Biochemist: This site includes the aspartate of a DTG motif, the signature of its enzyme family. What are the two proteins?

The target, a clan AA aspartic protease from Thermoprotei: MAFHVGITFAEVEISGRRYRALVDTGFNGELVVSRRVAEEAGLRPFRTRERVLADGRVVKTGVAVAVVKINGEETEAFVEILDELPLDVLIGVYALERLGYVVDPRTGRLEKIGMYLI

The starting binder, a nanobody: QVQLVESGGGLVQAGGSLRLSCAASGRTFSIIAMGWFRQAPGKEREFVAAIYVVSDRTYYADSVKGRFTISRDNAKNTVYLQMNSLKPEDTAVYYCAASNSIFRLTSPSYYNYWGQGTQVTVSS

Folding the sequences together gives this model.
């Protein structure tokens, strides 16, 4: 199985615009977006946070709260703005767990665990 | 669930070149980045290079910039380290590693899977 082909993505909608979010199971956070996506979605950061980039540099991200749809489910989420993000949208472990998602270890697909429909 | 196998190590004279390979197998869908680390006797494992599997973005330790090149072949689930202008201080066991994240790629603790290593020895 080729690398890139099996990578997990989720659909995210922010301010009526759809994006494919890379699922990063090693990121302990909710959402990260590029500067471009933050501007398109009108995000207004209310604080900053420090993050360690791939190369070890420490940078500050802006932190906003937004109403988003993740695979069609609407929720409020923390969204960090990272200028050096090499893609549009990244979704981390905290958002996945809060919404009851896991990555299926057999298929690489994003699946709801223990979904108890209301 | 992911296995990494390094190859291409050996003995080489100073100034020479080697190309290391790391083949990944198993359930590789969560791997976002791959890297090379090295460990000389009595020293801590140190970062050498890393690459994303979703882009061509690369990172290098200062000690190897301009001499080493990391690359990938996604169709073969393989990452390479081309090592040129080798020096005796490059002598080490080289380890391939894989990460589920785009962050903190210079830290060994952020890599989820490791190979068993391949010896590189550079003689003067």
């Amino acid at each position: 199985m080729a690398f890139h082909v099996g990578i997990t993505f989720a659909e995210v909608e922010i301010s009526g615009r759809r994006y494919r979010a890379l699922v990063d199971t090693g990121f302990n956070g909710e959402l990260v977006v590029s500067r471009r996506v933050a501007e398109e979605a009108g995000l207004r950061p209310f604080r900053t946070r420090e993050r360690v980039l791939a190369d070890g540099r420490v940078v500050k991200t802006g932190v906003a709260v937004a109403v988003v749809k993740i695979n069609g489910e609407e929720t409020e989420a923390f969204v960090e703005i990272l200028d050096e993000l090499p893609l549009d949208v990244l979704i981390g472990v905290y958002a996945l767990e809060r919404l009851g998602y896991v990555v299926d270890p057999r298929t690489g697909r994003l699946e709801k665990i223990g979904m108890y429909l209301i | 669930q992911v296995q990494l196998v390094e190859s291409g190590g050996g003995l080489v004279q100073a100034g020479g070149s080697l190309r290391l390979s790391c083949a990944a197998s198993g359930r590789t869908f969560s791997i976002i980045a791959m890297g090379w680390f090295r460990q000389a006797p009595g020293k801590e494992r140190e970062f050498v290079a890393a690459i994303y599997v979703v882009s061509d973005r690369t990172y290098y330790a200062d000690s190897v910039k301009g001499r080493f090149t990391i690359s990938r072949d996604n169709a073969k689930n393989t990452v390479y380290l081309q090592m040129n202008s080798l020096k005796p201080e490059d002598t080490a066991v080289y380890y391939c590693a894989a990460s589920n994240s785009i962050f903190r790629l210079t830290s060994p603790s952020y890599y989820n899977y490791w190979g068993q290593g391949t010896q590189v020895t550079v003689s003067s």

Structural biologist: That aspartate is the target's D24. Numbering runs sequentially along each chain, without an antibody scheme. Structures and outcomes alike are computed rather than measured, each effect reflecting how favorable a predicted interface looks. Every variant is compared with its parent, the best design so far.

Biochemist: What does L105I do in the binder's CDR3?

Structural biologist: It ranks worse. The parent's L105 rests against target A54 and shares a backbone hydrogen bond with it, whereas the variant has no reliable placement. Isoleucine is similarly hydrophobic, but branching beside the backbone may spoil that fit.

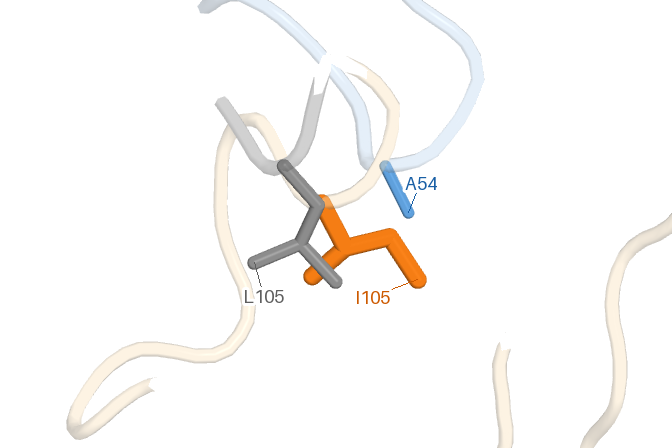
L105I beside target A54, with the old side chain gray, the new one orange and target residues blue. Throughout, dashed lines are the polar contacts of just the one model drawn; the text follows the consensus of the predictions, so the two can differ.

Biochemist: And I32E, in CDR1?

Structural biologist: This ranks worse than the parent. Binder I32 lies against target L22 and D24, and with glutamate the binding position becomes uncertain. A negative charge probably sits poorly between a leucine and another acid.

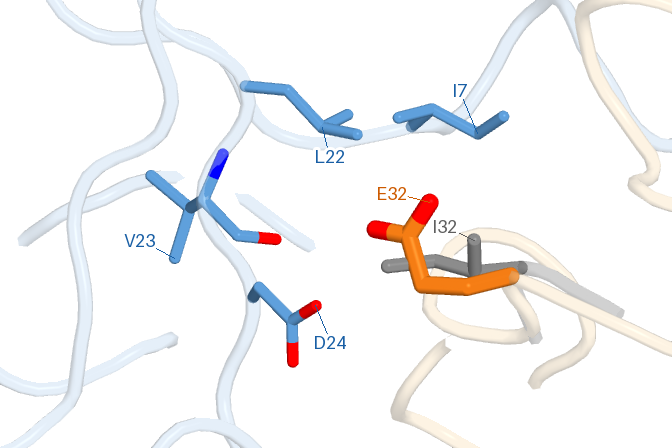
I32E laid onto the parent's pose, near target I7, L22 and D24.

Biochemist: How about F29E, R57D and F103G, one in each CDR?

Structural biologist: Together they rank worse. In the parent, F29 covers target G6, V103, P105 and G108; R57 hydrogen-bonds to the target's E84 backbone and touches its P86; and F103 meets target F27 and L82. No dependable pose remains. Losing two aromatic rings could be costly, but the three effects cannot be separated.

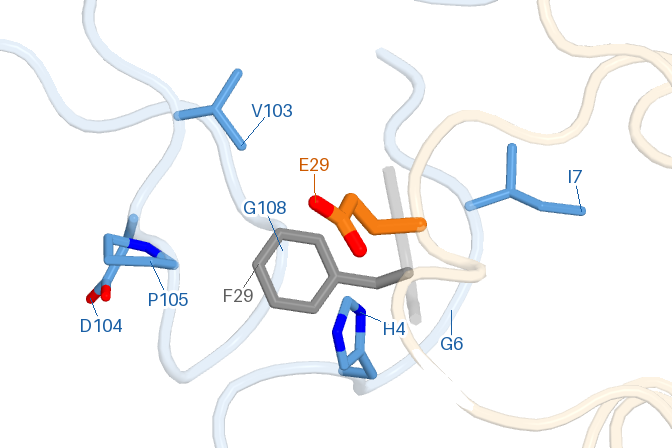
F29E with target G6, V103, P105 and G108.

Biochemist: What happens with I31T, Y59T and F103R?

Structural biologist: That combination ranks worse, with no clear docking arrangement. Binder I31 only grazes target I7, while Y59 leans on target A54 and D55. Arginine at binder 103 would bring charge to the hydrophobic patch at target F27 and L82, a plausible problem, though either threonine may contribute.

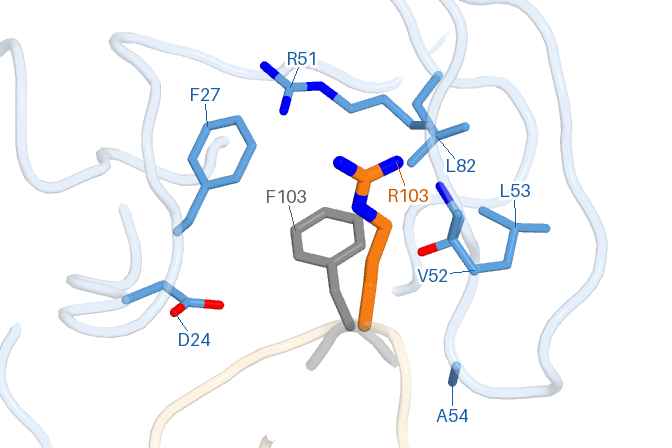
F103R laid onto the parent's pose, near target D24, F27 and L82.

Biochemist: And tyrosine at binder 105, L105Y?

Structural biologist: The variant ranks worse. The leucine's contact with target A54 gives way to an unresolved pose. Since neither isoleucine nor a large ring substitutes well, this position seems sensitive to shape.

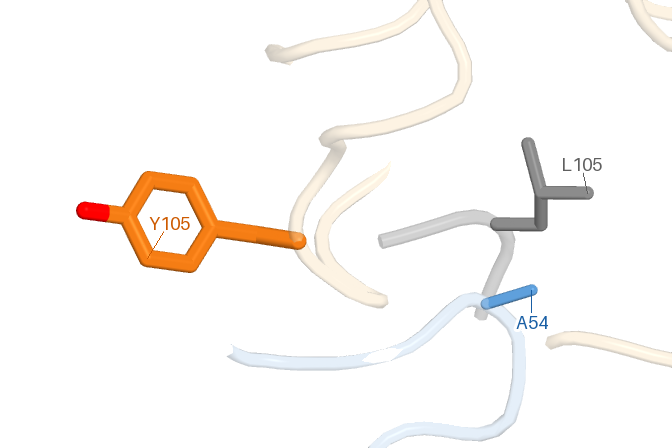
L105Y laid onto the parent's pose, beside target A54.

Biochemist: What about I31L, S101G and R104N together?

Structural biologist: They rank worse, and the complex is poorly defined. Besides I31's light touch on target I7, the parent has S101 hydrogen-bonding to target D24 and R104 lying on target V52 while pairing backbones with L53. Glycine removes a hydroxyl and asparagine shortens the reach, but no single mutation can be blamed.

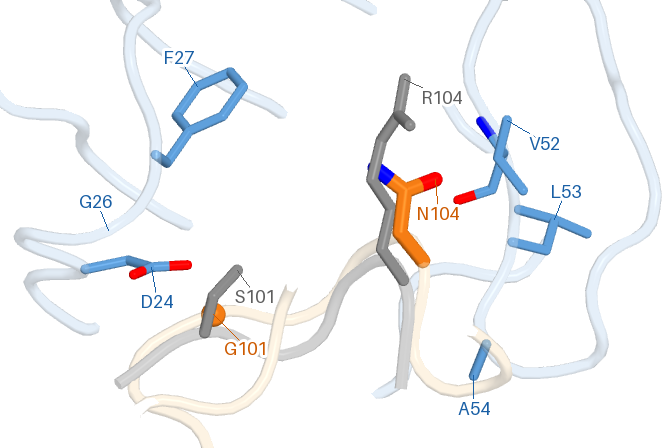
R104N and S101G with target D24, G26, V52 and L53.

Biochemist: How does I102R fare in CDR3?

Structural biologist: Worse than the parent. Binder I102 hydrogen-bonds through its backbone to target D24 and nestles against target L90; the variant cannot be placed with confidence. Although an acid is nearby, the side chain's own surroundings probably favor a hydrophobic group.

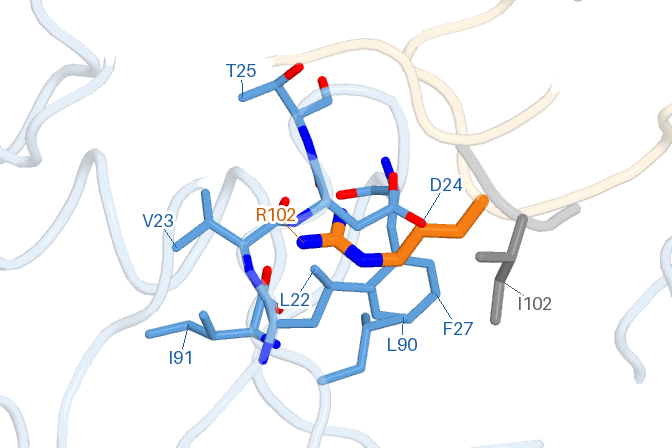
I102R laid onto the parent's pose, near target D24, F27 and L90.

Biochemist: And S107D, farther along CDR3?

Structural biologist: It ranks better and becomes the parent. Neither serine nor aspartate here keeps a consistent contact with the target, so contacts do not explain the gain. An indirect effect on the loop is possible.

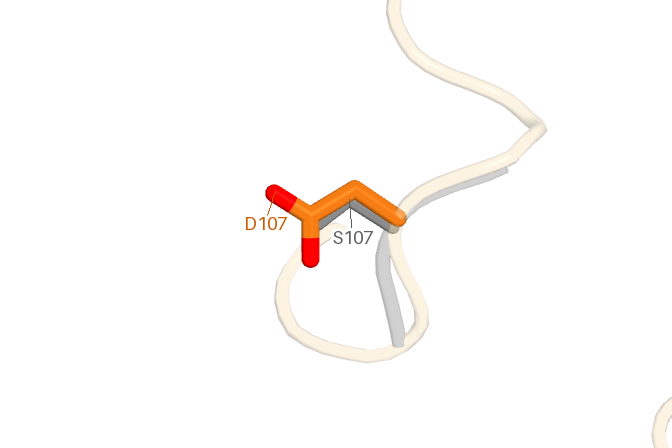
S107D, with no target residue close enough to draw.

Biochemist: What follows from R27D, F29G and L105S?

Structural biologist: A far worse ranking, with no trustworthy pose. In the starting design, binder R27 contacts target P105 and R106, F29 covers the patch around that proline, and L105 meets target A54. Reversing a charge and trimming two hydrophobic side chains could disturb both regions, in unknown proportions.

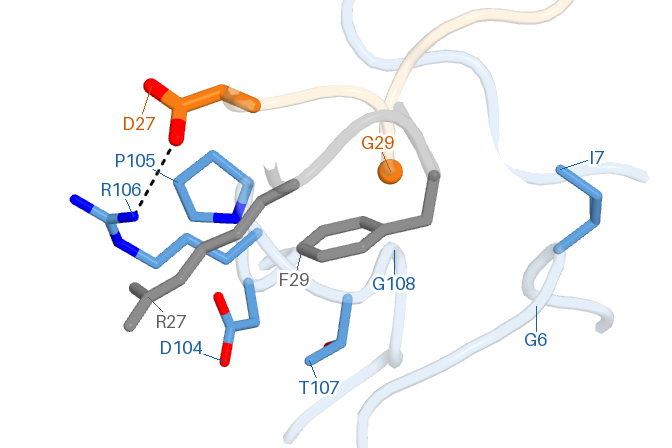
F29G and R27D with target G6, P105, R106 and G108.

Biochemist: What does T28N do in CDR1?

Structural biologist: This one ranks better and is carried forward alongside S107D. The threonine rests on target F3, whereas asparagine just brushes target P105. Binder R27 gives up target P105 and R106 for M1, and binder V53 and V54 gain contacts with target I7 and L22, respectively. The benefit may come from this wider resettling.

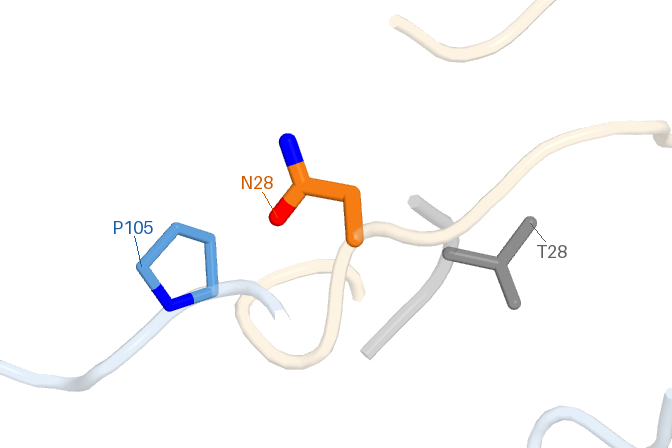
T28N near target P105, with the old binder laid onto the new pose.

Biochemist: And N28Y at that same position?

Structural biologist: It ranks far worse. Tyrosine only skims target V5 and P105. Binder N100 gains a hydrogen bond to target T25, but binder R27, Y52 and V54 lose their respective contacts with target M1, A54 and L22. The ring may shift the fit while offering little packing itself.

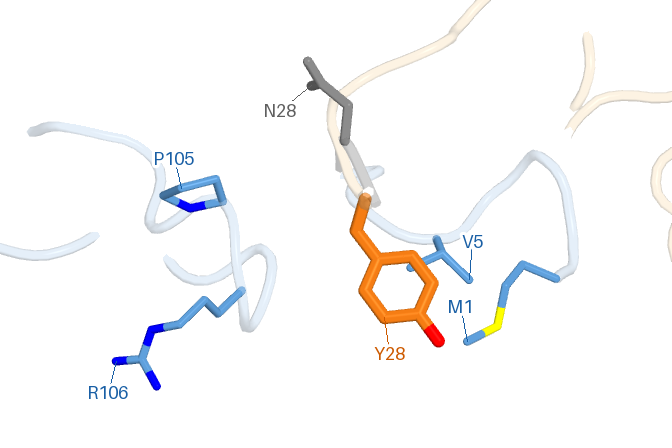
N28Y with target M1, V5, P105 and R106.

Biochemist: How about G26P in the binder's CDR1?

Structural biologist: The ranking is essentially unchanged, so the parent keeps glycine. Its faint contact with target M1 disappears. Binder F29 gains packing on target I7 and a backbone bond with target P105, while framework residues A24 and N74 let go of target F3 and H4. These changes may cancel.

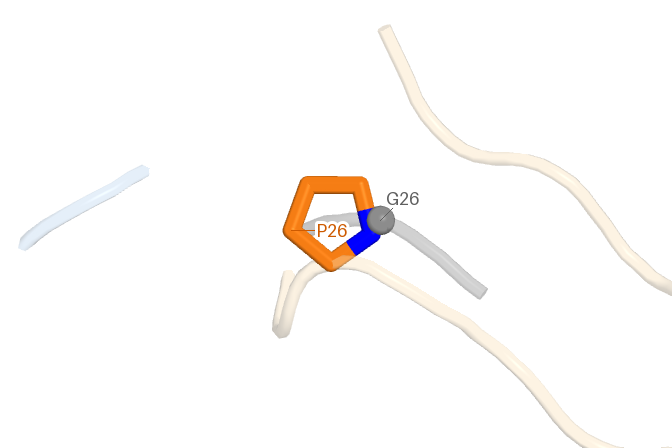
G26P, with no target residue close enough to draw.

Biochemist: What about R104D in the binder's CDR3?

Structural biologist: That variant ranks far worse and has no well-defined pose. The arginine lies along target V52, with its backbone bonded to target L53. Aspartate both shortens the side chain and reverses its charge, so lost packing, electrostatics or both could be responsible.

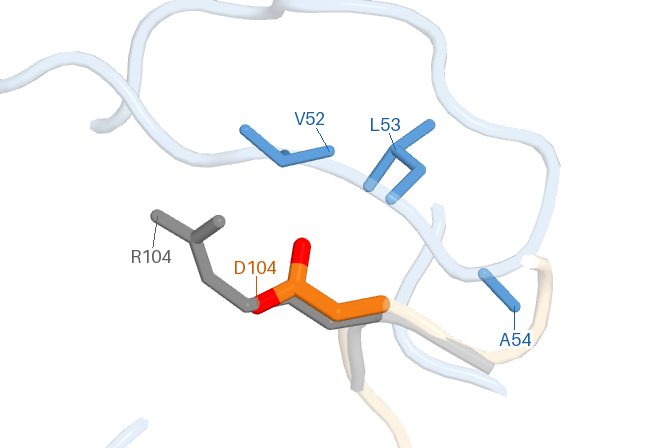
R104D with target V52, L53 and A54.

Biochemist: And Y52M, in CDR2?

Structural biologist: Methionine ranks better, joining S107D and T28N in the parent. The tyrosine touches target A54 and P86; methionine keeps only P86. Binder R27, F29 and V53 also lose contacts with target M1, R106 and F3, respectively. A flexible hydrophobic side chain may suit the proline, though the contacts alone do not account for the improvement.

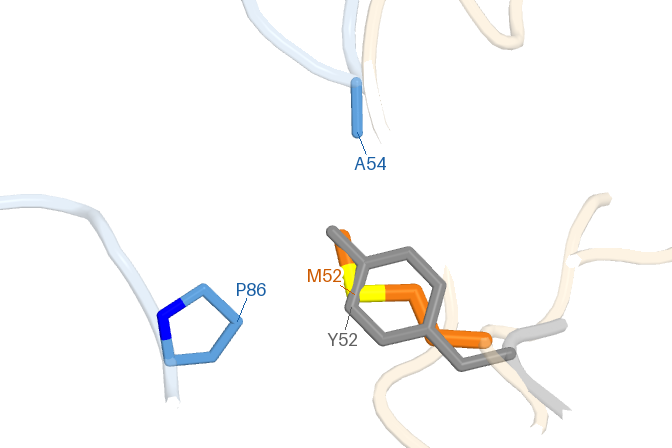
Y52M with target A54 and P86.

Biochemist: How does N28Y behave in this parent?

Structural biologist: It ranks worse here too. Asparagine has no lasting target contact, while tyrosine forms a backbone bond with target G6. Binder I31, I32 and N100 also gain contacts with target V5, I7 and T25, respectively. Those additions leave the decline unexplained: more contacts need not mean a better design.

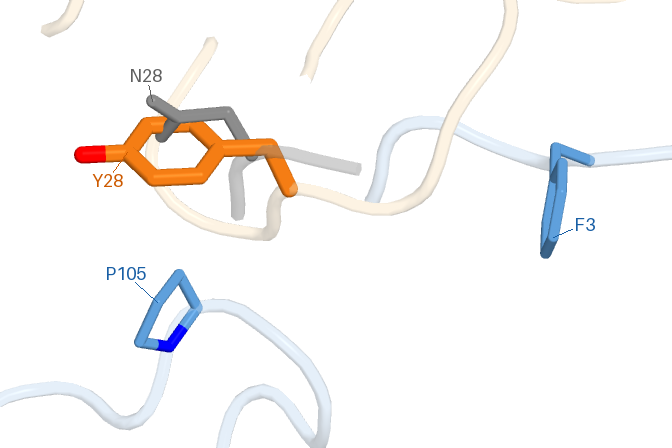
N28Y with target F3 and P105.

Biochemist: What about I32P, R57I and S109R, across the three CDRs?

Structural biologist: The trio ranks better and is kept. Proline at binder 32 only lightly touches target I7 and L22, replacing isoleucine's packing on L22 and D24. Binder R57 has no steady partner in this parent, whereas isoleucine settles on target P86. Binder 109 makes no regular contact either way. Binder G26 and N28 gain backbone bonds to target H4, and N28 another to G6, while binder V53 and V54 lose target I7 and L22. Proline may shape CDR1 for that pairing, and isoleucine may add useful packing, but neither is tested alone.

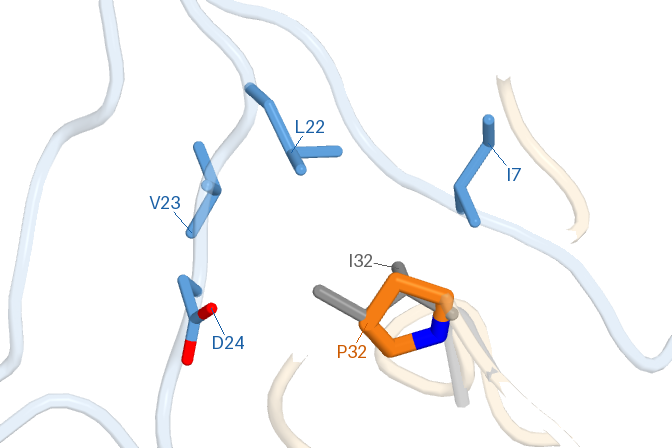
I32P with target I7, L22, V23 and D24.

Biochemist: Which design comes out best overall?

Structural biologist: The one carrying T28N, I32P, Y52M, R57I, S107D and S109R. It ranks far better than the start and has a confidently predicted interface, though whether it really binds is unknown.

Its sequence is: QVQLVESGGGLVQAGGSLRLSCAASGRNFSIPAMGWFRQAPGKEREFVAAIMVVSDITYYADSVKGRFTISRDNAKNTVYLQMNSLKPEDTAVYYCAASNSIFRLTDPRYYNYWGQGTQVTVSS

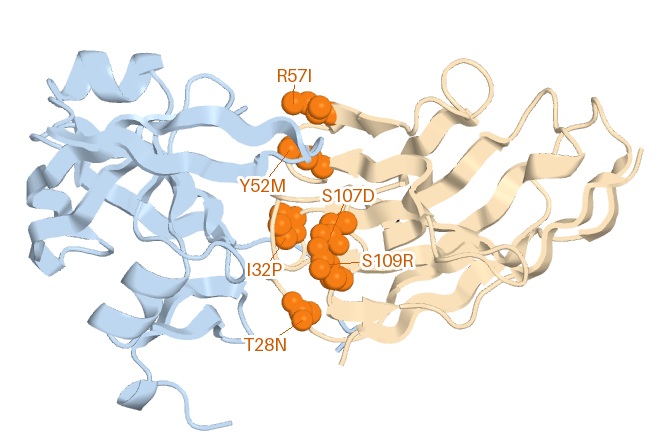
The whole final complex, target pale blue and binder pale orange, with side chains that differ from the start as orange spheres.

Biochemist: So what does this target want from a binder?

Structural biologist: The predictions favor a CDR3 that reaches target D24 and follows the backbone of target L53 and A54. In that loop, S101 offers the aspartate a hydrogen bond, hydrophobic I102 and aromatic F103 cover target F27, L82 and L90 between them, long R104 lies on target V52, and L105 and T106 bond to the A54 backbone. Single mutations support keeping I102, R104 and L105; the case for S101 and F103 rests on contacts and combined mutations.

They also favor CDR1 pairing its backbone with target H4, G6 and T8, with asparagine at binder 28 and the F29 ring against target P105. In CDR2, hydrophobic M52 and I57 meet target P86, while V54 covers target I7, F9 and L87. Aspartate at binder 107 helps for reasons the contacts do not show.

The substitutions to avoid, by these predictions, are an acid at binder 32 or 104, arginine at 102, tyrosine at 28, and isoleucine or tyrosine at 105.